# Nanobody variants against a UBP-type domain

A lysine at the end of a helix marks the site studied here on the target, a UBP-type domain-containing protein. The binder, a nanobody of 117 residues, surrounds it with acidic and aromatic side chains. All structures and binding effects described here are inferred by computation, not observed in experiments.

Target sequence: MAFKVKECEHLNNVTEVGVIEKAECSDCVEMGSNWVHLRKCVDCGYIGCCDSSVNKHATKHFQSKGHPVIVSAEEGENWAWCYNDEIFKRL

Starting nanobody: QLQLVESGGGLVQAGGSLRLSCTASGSTYDMGWFRQGPGKEREFVASIIVSIGRTYYVDSVKGRFTISRDNAKNTLYLQMNSLKSEDTAVYYCAADTRPYTPGWSHWGKGTRVTVSS

Backbone model:
């Protein structure tokens, strides 16, 4: 029996990406490292690198702070991801 | 220098309750609790964004643990109810003094919680 992804309460109030003022992973910059793509935490505004990046700062932020939802911080990408429920929402 | 001092650990029977405290010596942006069980990696337990009071929990403690903060005393609490043997761990207080970071800049020394069956 295939497991179906259920509805996610964490994503219900996420309707848009919002403004991305500075598109960089500040933790990568501080350590002299690079990123592939950027993600923004909906709960606090932290911008960190994606899971294709060496450092995976966005996932580390979730694992450390418990903030469950990110949006893409890449131009033209309008989606959110919930770490707790592991589902996407197209915005 | 920000310092974090935990207290309240001890030995308690399964099904029992315990309240941990962590006093910060200065201003914080967020605070949280982590734990490290025997032979395991340190894991996130709960956190709070100080300015708005929004709380977050790992799924295994939801409904049993409550994180809270007394702003006047600059003290973080973890109320632990319905304790289980798997909650046995050293519990660490963590704090960050700035927003927008993946980790925590300051850590306490930890307080041991042992849940007997």
């Amino acid at each position: 029996m295939a497991f179906k992804v259920k509805e996610c309460e964490h994503l219900n109030n996420v309707t848009e990406v919002g403004v991305i003022e500075k598109a960089e992973c500040s933790d990568c910059v501080e350590m002299g490292s690079n990123w592939v793509h950027l993600r923004k935490c909906v709960d606090c505004g932290y911008i960190g690198c994606c899971d294709s990046s060496v450092n995976k700062h966005a996932t580390k932020h979730f694992q450390s702070k418990g903030h469950p939802v990110i949006v893409s911080a890449e131009e033209g990408e309008n989606w959110a991801w919930c770490y707790n429920d592991e589902i996407f929402k197209r915005l | 220098q920000l310092q974090l001092v935990e207290s309240g650990g001890g030995l308690v029977q399964a099904g029992g309750s315990l309240r941990l405290s962590c006093t910060a010596s200065g201003s914080t942006y967020d605070m949280g609790w982590f734990r490290q069980g025997p032979g395991k990696e340190r894991e996130f337990v709960a956190s709070i964004i100080v300015s708005i009071g929004r709380t977050y929990y790992v799924d295994s403690v939801k409904g049993r643990f409550t994180i809270s903060r007394d702003n006047a005393k600059n003290t973080l609490y973890l109320q632990m109810n319905s304790l289980k043997s798997e909650d046995t761990a050293v519990y660490y207080c963590a704090a960050d003094t700035r927003p927008y970071t993946p980790g925590w800049s300051h850590w306490g020394k930890g307080t041991r919680v042992t849940v007997s069956s």

Numbering runs sequentially along each chain and follows no antibody scheme. The lysine is target Lys65, which initially forms salt bridges with binder Asp30 in CDR1 and Asp96 in CDR3, the first and third antigen-binding loops. The CDR2 region faces target Asp43 and the stretch from Lys65 to Pro68. Each round edits the baseline, meaning the best design so far, and is compared with it.

## The target loops and Lys65

Round 1 makes p.Ile49Leu, where the binder's isoleucine rests against target His67. Following this edit, the nanobody is predicted to bind more strongly, and the variant becomes the baseline. Leu49 retains that contact and also reaches target Asp43 and Cys44. Moving the branch one carbon farther from the backbone probably fits the side chain better between these loops.

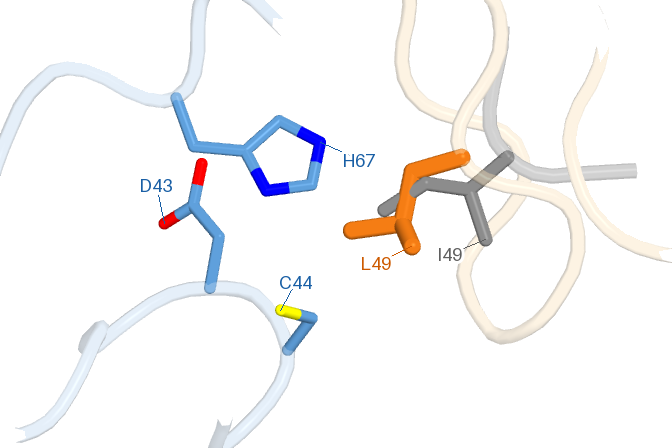
Edit p.Ile49Leu, with the old side chain in gray, the new one in orange, and target Asp43, Cys44 and His67 in blue. Dashes in these pictures mark polar contacts in a single prediction; a bond that most other predictions lack is treated as absent in the text.

Round 2 applies p.Asp96Pro to an aspartate paired with target Lys65. One would expect this variant to bind far more weakly than the baseline. The model finds no reliable bound arrangement. Proline removes the negative charge and restricts the backbone at the base of CDR3, and either could matter.

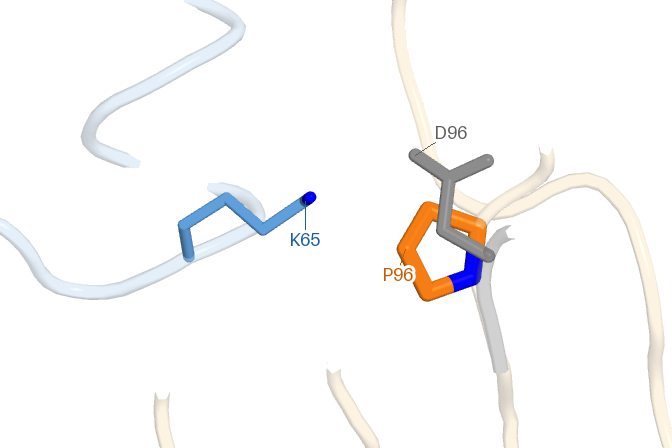
Edit p.Asp96Pro, overlaid on the baseline pose beside target Lys65.

## CDR2 around target Asp43

Round 3 tests p.Arg54Lys, where the arginine forms a salt bridge with target Asp43. Introducing the edit keeps predicted affinity about the same, so the baseline retains arginine. Lys54 makes the same bridge, suggesting that either positive group serves.

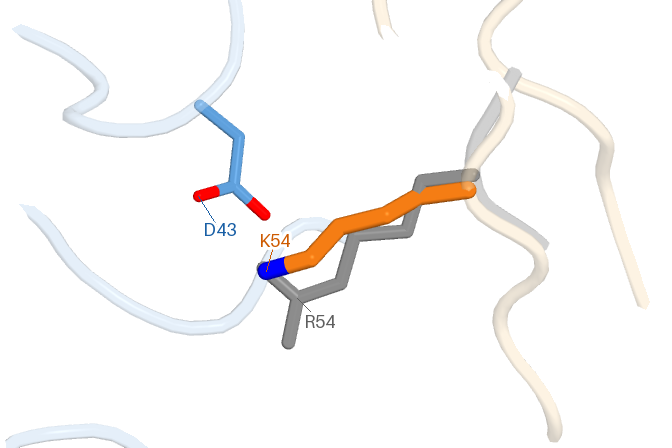
Edit p.Arg54Lys beside target Asp43.

In round 4, p.Tyr56Trp replaces a tyrosine that hydrogen-bonds to target Asp43 and lies against that residue, Gly66, His67 and Pro68. The edit is expected to weaken the complex and is not kept. Trp56 loses the hydrogen bond and the Pro68 contact. Binder Leu49 also loses its contacts, although binder Thr101 gains a backbone hydrogen bond to target His61. The larger ring lacks the hydroxyl and may disturb the packing of its neighbor.

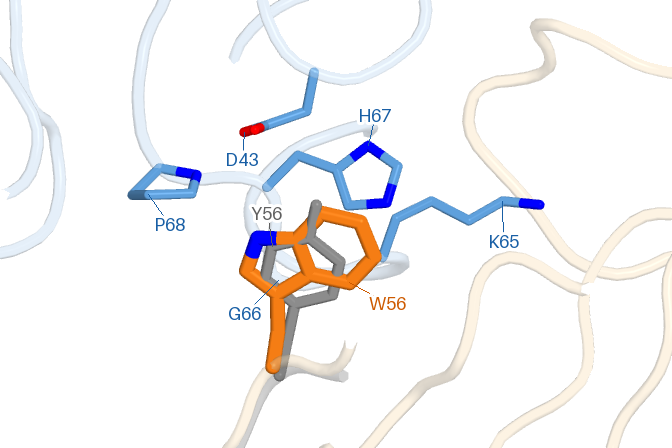
Edit p.Tyr56Trp among target Asp43, Lys65, Gly66, His67 and Pro68.

Round 5 makes p.Ile52His at a residue that only grazes target Asp43. With the edit in place, predicted binding falls, and the baseline stands. His52 is just as peripheral, while binder Leu49 loses touch with target Cys44. The effect may be indirect, since the contacts at position 52 do not explain it.

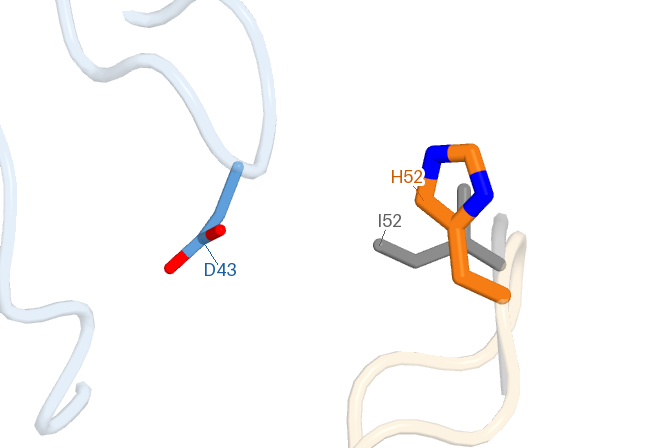
Edit p.Ile52His near target Asp43.

## CDR3 along the target helices

Round 6 combines p.Thr101Trp/p.Trp104Glu. Binder Thr101 lightly brushes target Asp27, Tyr46, His61 and Lys65, while binder Trp104 hydrogen-bonds to target Ser64 and covers Ser64 and Lys65. Following these edits, computed binding is far weaker, and both are dropped. The variant cannot be placed on the target with confidence. Added bulk at 101 or loss of the ring at 104 could be responsible.

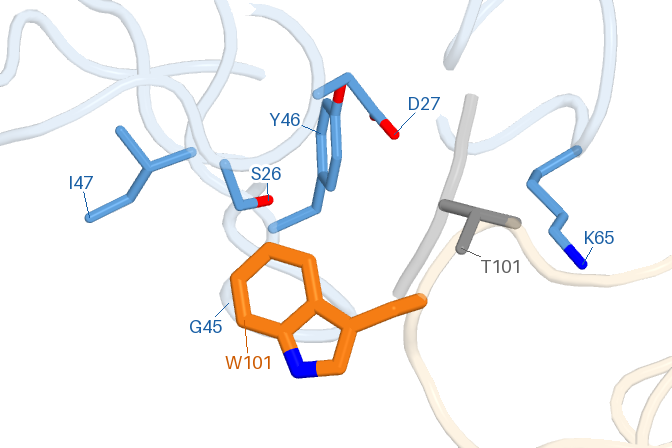
Edit p.Thr101Trp with target Ser26, Asp27, Gly45, Tyr46, Ile47 and Lys65.

Round 7 applies p.Arg98Pro to an arginine that forms a salt bridge with target Glu30. One would expect much weaker binding than with the baseline, which stays. No dependable complex emerges. Proline cannot pair with the glutamate and may also reshape CDR3.

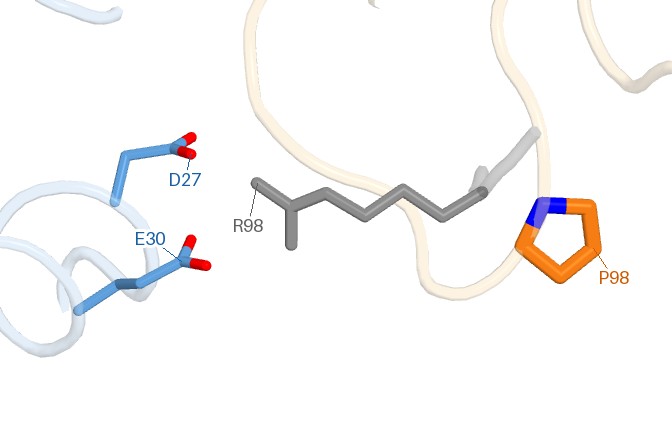
Edit p.Arg98Pro, overlaid on the baseline pose near target Asp27 and Glu30.

## The side chain and backbone of target Lys65

In round 8, p.Asp30Glu lengthens the CDR1 acid that pairs with target Lys65. Introducing it sharply lowers predicted affinity, so Asp30 remains. The new contacts are too uncertain to describe. Because the charge is preserved, the shorter reach of aspartate or its influence on loop shape probably matters.

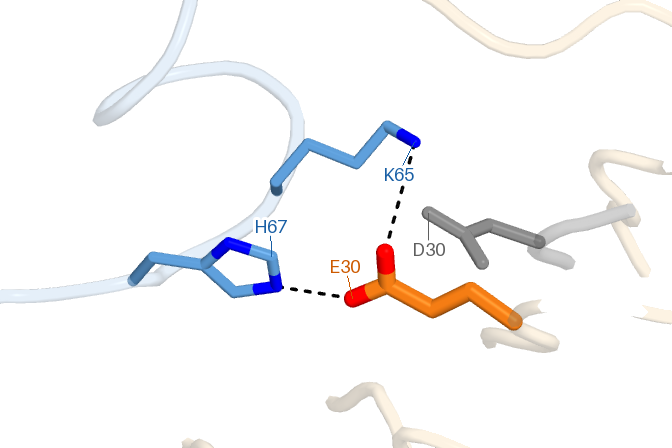
Edit p.Asp30Glu near target Lys65 and His67.

Round 9 tests p.Ser47Tyr, where the serine hydrogen-bonds to the backbone of target Lys65. The edit is expected to weaken the complex greatly and is set aside. The model yields no trustworthy placement. A position this close to the target's main chain likely has no room for a ring.

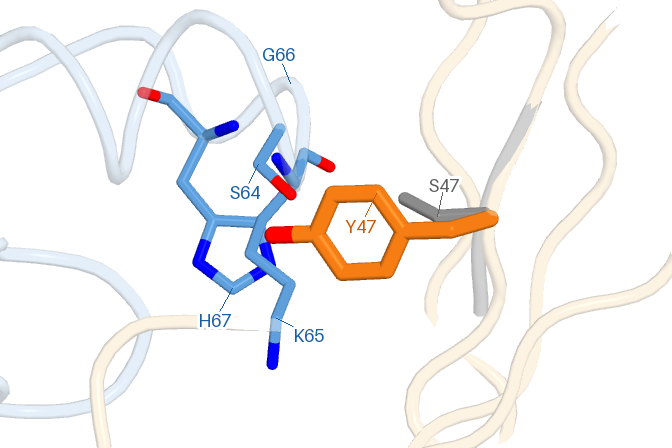
Edit p.Ser47Tyr, overlaid on the baseline pose with target Ser64, Lys65, Gly66 and His67.

Round 10 combines p.Asp30Glu/p.Leu49Ile, altering the acid paired with target Lys65 and the leucine against target Asp43, Cys44 and His67. With both in place, predicted binding falls steeply, and neither is kept. The bound geometry is unresolved. The result agrees with rounds 1 and 8, which separately favor Leu49 and Asp30.

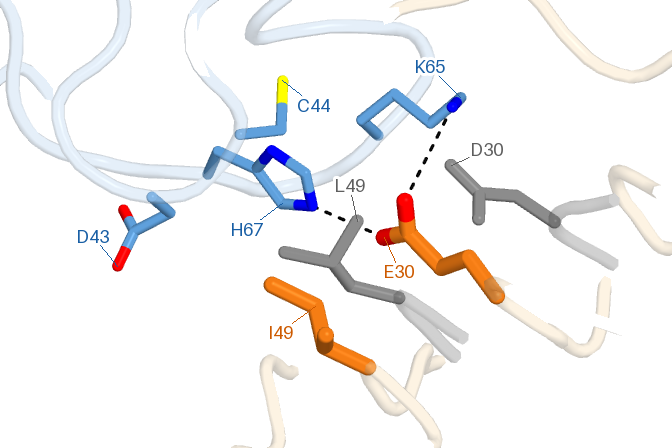
Edits p.Asp30Glu/p.Leu49Ile with target Asp43, Cys44, Lys65 and His67.

## The target helix from His57 to Lys65

Round 11 makes p.Pro102Glu. The proline contacts target Asp27, Tyr46, Lys60 and His61, and its backbone hydrogen-bonds to target Ser64. Following the edit, the nanobody is predicted to bind more strongly, and this variant becomes the baseline.

Glu102 lies along target Tyr46, His57, Lys60 and His61, with its backbone hydrogen bond now going to target Asp27. Binder Thr101 gains a hydrogen bond to target Lys65. A freer backbone may let CDR3 settle against the helix. The acid may also suit the nearby lysine and histidines, although it forms no modelled salt bridge.

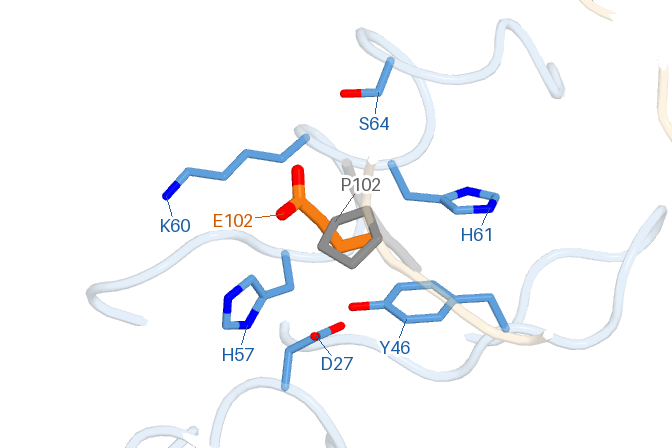
Edit p.Pro102Glu among target Asp27, Tyr46, His57, Lys60, His61 and Ser64.

In round 12, p.Ser47Leu replaces the serine bonded to the main chain of target Lys65. One would expect this variant to bind far more weakly than the baseline, and Ser47 stays. Its position on the target is uncertain. Leucine, like tyrosine, is much larger than serine, so both results suggest a need for a small hydrogen-bonding residue.

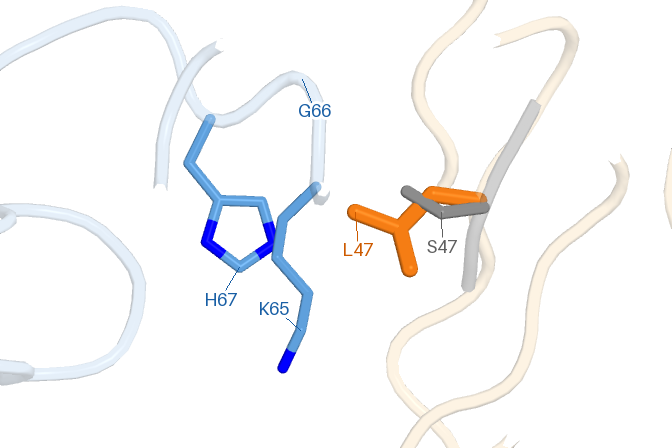
Edit p.Ser47Leu, overlaid on the baseline pose with target Lys65, Gly66 and His67.

Round 13 tests p.Trp104Glu alone. In this baseline, the tryptophan covers target Ser64 and Lys65 and hydrogen-bonds to the Ser64 backbone. Introducing the edit greatly lowers computed affinity, and it is not retained. No reliable structure results. An acid apparently cannot replace a ring here, even beside a lysine, whose side chain is largely hydrocarbon. This edit could account for round 6, leaving the effect of Trp101 unknown.

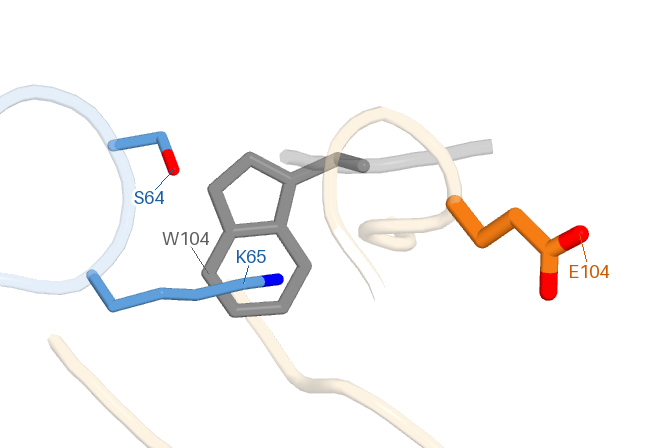
Edit p.Trp104Glu beside target Ser64 and Lys65.

## Aromatic and charged contacts across the site

Round 14 combines p.Leu49His/p.Tyr100Ile. Binder Leu49 touches target Asp43, Cys44 and His67, and binder Tyr100 rests on target Gly45. The pair is expected to weaken the complex severely and is discarded. New contacts cannot be assigned with confidence. Histidine may be too polar for the leucine's niche, or isoleucine may cover the glycine less well than a flat ring, but the two effects are not separated.

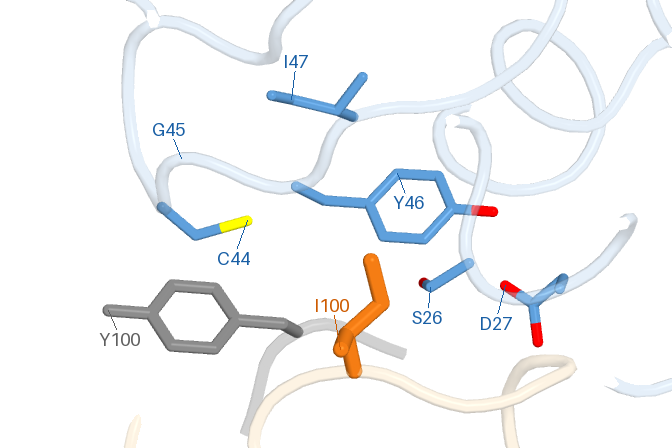
Edit p.Tyr100Ile, overlaid on the baseline pose with target Ser26, Asp27, Cys44, Gly45, Tyr46 and Ile47.

Round 15 applies p.Asp96Leu to the CDR3 salt-bridge partner of target Lys65. With the edit in place, predicted binding falls sharply, and the baseline is unchanged. The model gives no convincing complex. Leucine lacks the backbone restrictions of proline, so loss of the carboxylate is the simplest explanation for both results at this position.

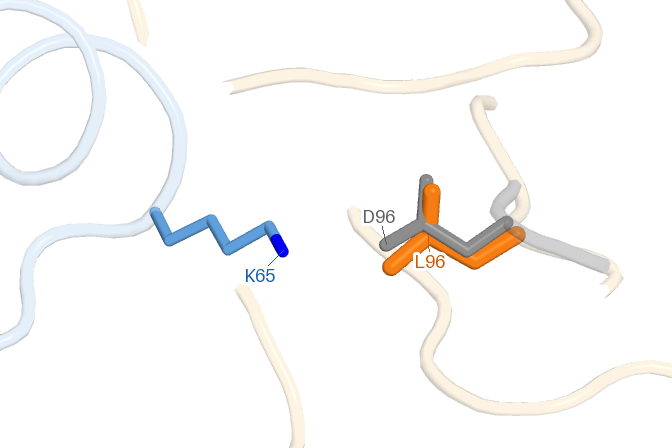
Edit p.Asp96Leu beside target Lys65.

Round 16 makes p.Tyr56Gln/p.Trp104Glu. The tyrosine hydrogen-bonds to target Asp43 and spans target Gly66 to Pro68, while the tryptophan lies over target Ser64 and Lys65. Following these edits, modelled binding is far weaker, and neither carries forward. The bound arrangement is again uncertain. Since p.Trp104Glu alone produces a large predicted loss, the round says little about Gln56.

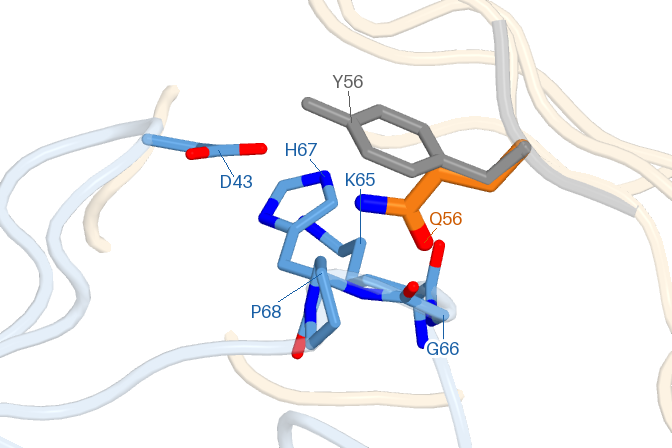
Edit p.Tyr56Gln, overlaid on the baseline pose with target Asp43, Lys65, Gly66, His67 and Pro68.

Round 17 combines p.Arg54Lys/p.Trp104Phe. The arginine pairs with target Asp43, and the tryptophan contacts target Ser64 and Lys65, with a hydrogen bond to the Ser64 backbone. One would expect this variant to bind more tightly than the baseline, which it replaces.

Lys54 preserves the salt bridge. Phe104 gives up target Ser64 but stays against Lys65. Binder Asp30 regains its bridge to that lysine, which is absent from the preceding baseline, and the backbones of binder Thr101 and Glu102 gain hydrogen bonds to target His61. A smaller ring may let the loops settle closer while keeping the nonpolar surface that glutamate lacks. The neutral result of round 3 points toward Phe104 as the cause, but that edit is not tested alone.

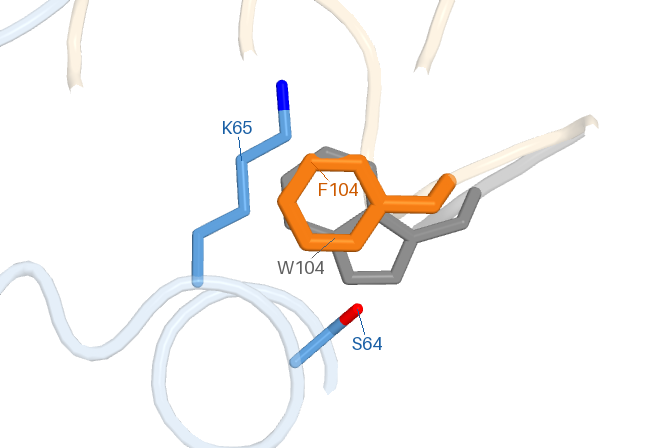
Edit p.Trp104Phe beside target Ser64 and Lys65.

## The whole interface

The best design overall comes from round 17 and carries p.Ile49Leu/p.Arg54Lys/p.Pro102Glu/p.Trp104Phe. Its predicted binding is far better than that of the starting nanobody, and its interface is modelled with moderate confidence.

Final nanobody: QLQLVESGGGLVQAGGSLRLSCTASGSTYDMGWFRQGPGKEREFVASILVSIGKTYYVDSVKGRFTISRDNAKNTLYLQMNSLKSEDTAVYYCAADTRPYTEGFSHWGKGTRVTVSS

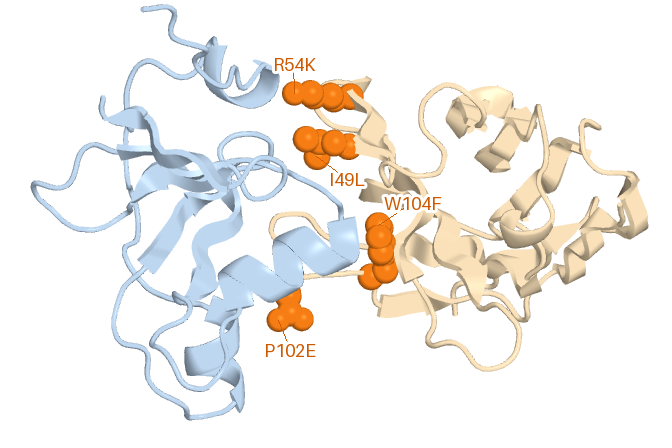
The final complex, with the target in pale blue, the binder in pale orange, and side chains that differ from the start as orange spheres.

The predictions favor a binder that engages target Lys65 at its charge, its hydrocarbon chain and its backbone. This calls for aspartates at binder positions 30 and 96, an aromatic ring at 104 (phenylalanine in the best design), and a small serine at 47. Binder Phe34 and Phe44 add packing around target Ser64, though neither is varied.

Against the target loops, the favored binder residues are leucine at 49, isoleucine over histidine at 52, either lysine or arginine at 54, and tyrosine at 56. In CDR3, the predictions favor Arg98 opposite target Glu30 and glutamate over proline at 102. Binder Tyr100 remains over target Cys44 and Gly45, without a separate test.

The changes to avoid, on these predictions, are bulk at binder position 47, a larger ring at 56, loss of the acid at 96, proline at 98 and glutamate at 104. Matching charge is not sufficient, since even lengthening Asp30 by one carbon is expected to cost a great deal of affinity.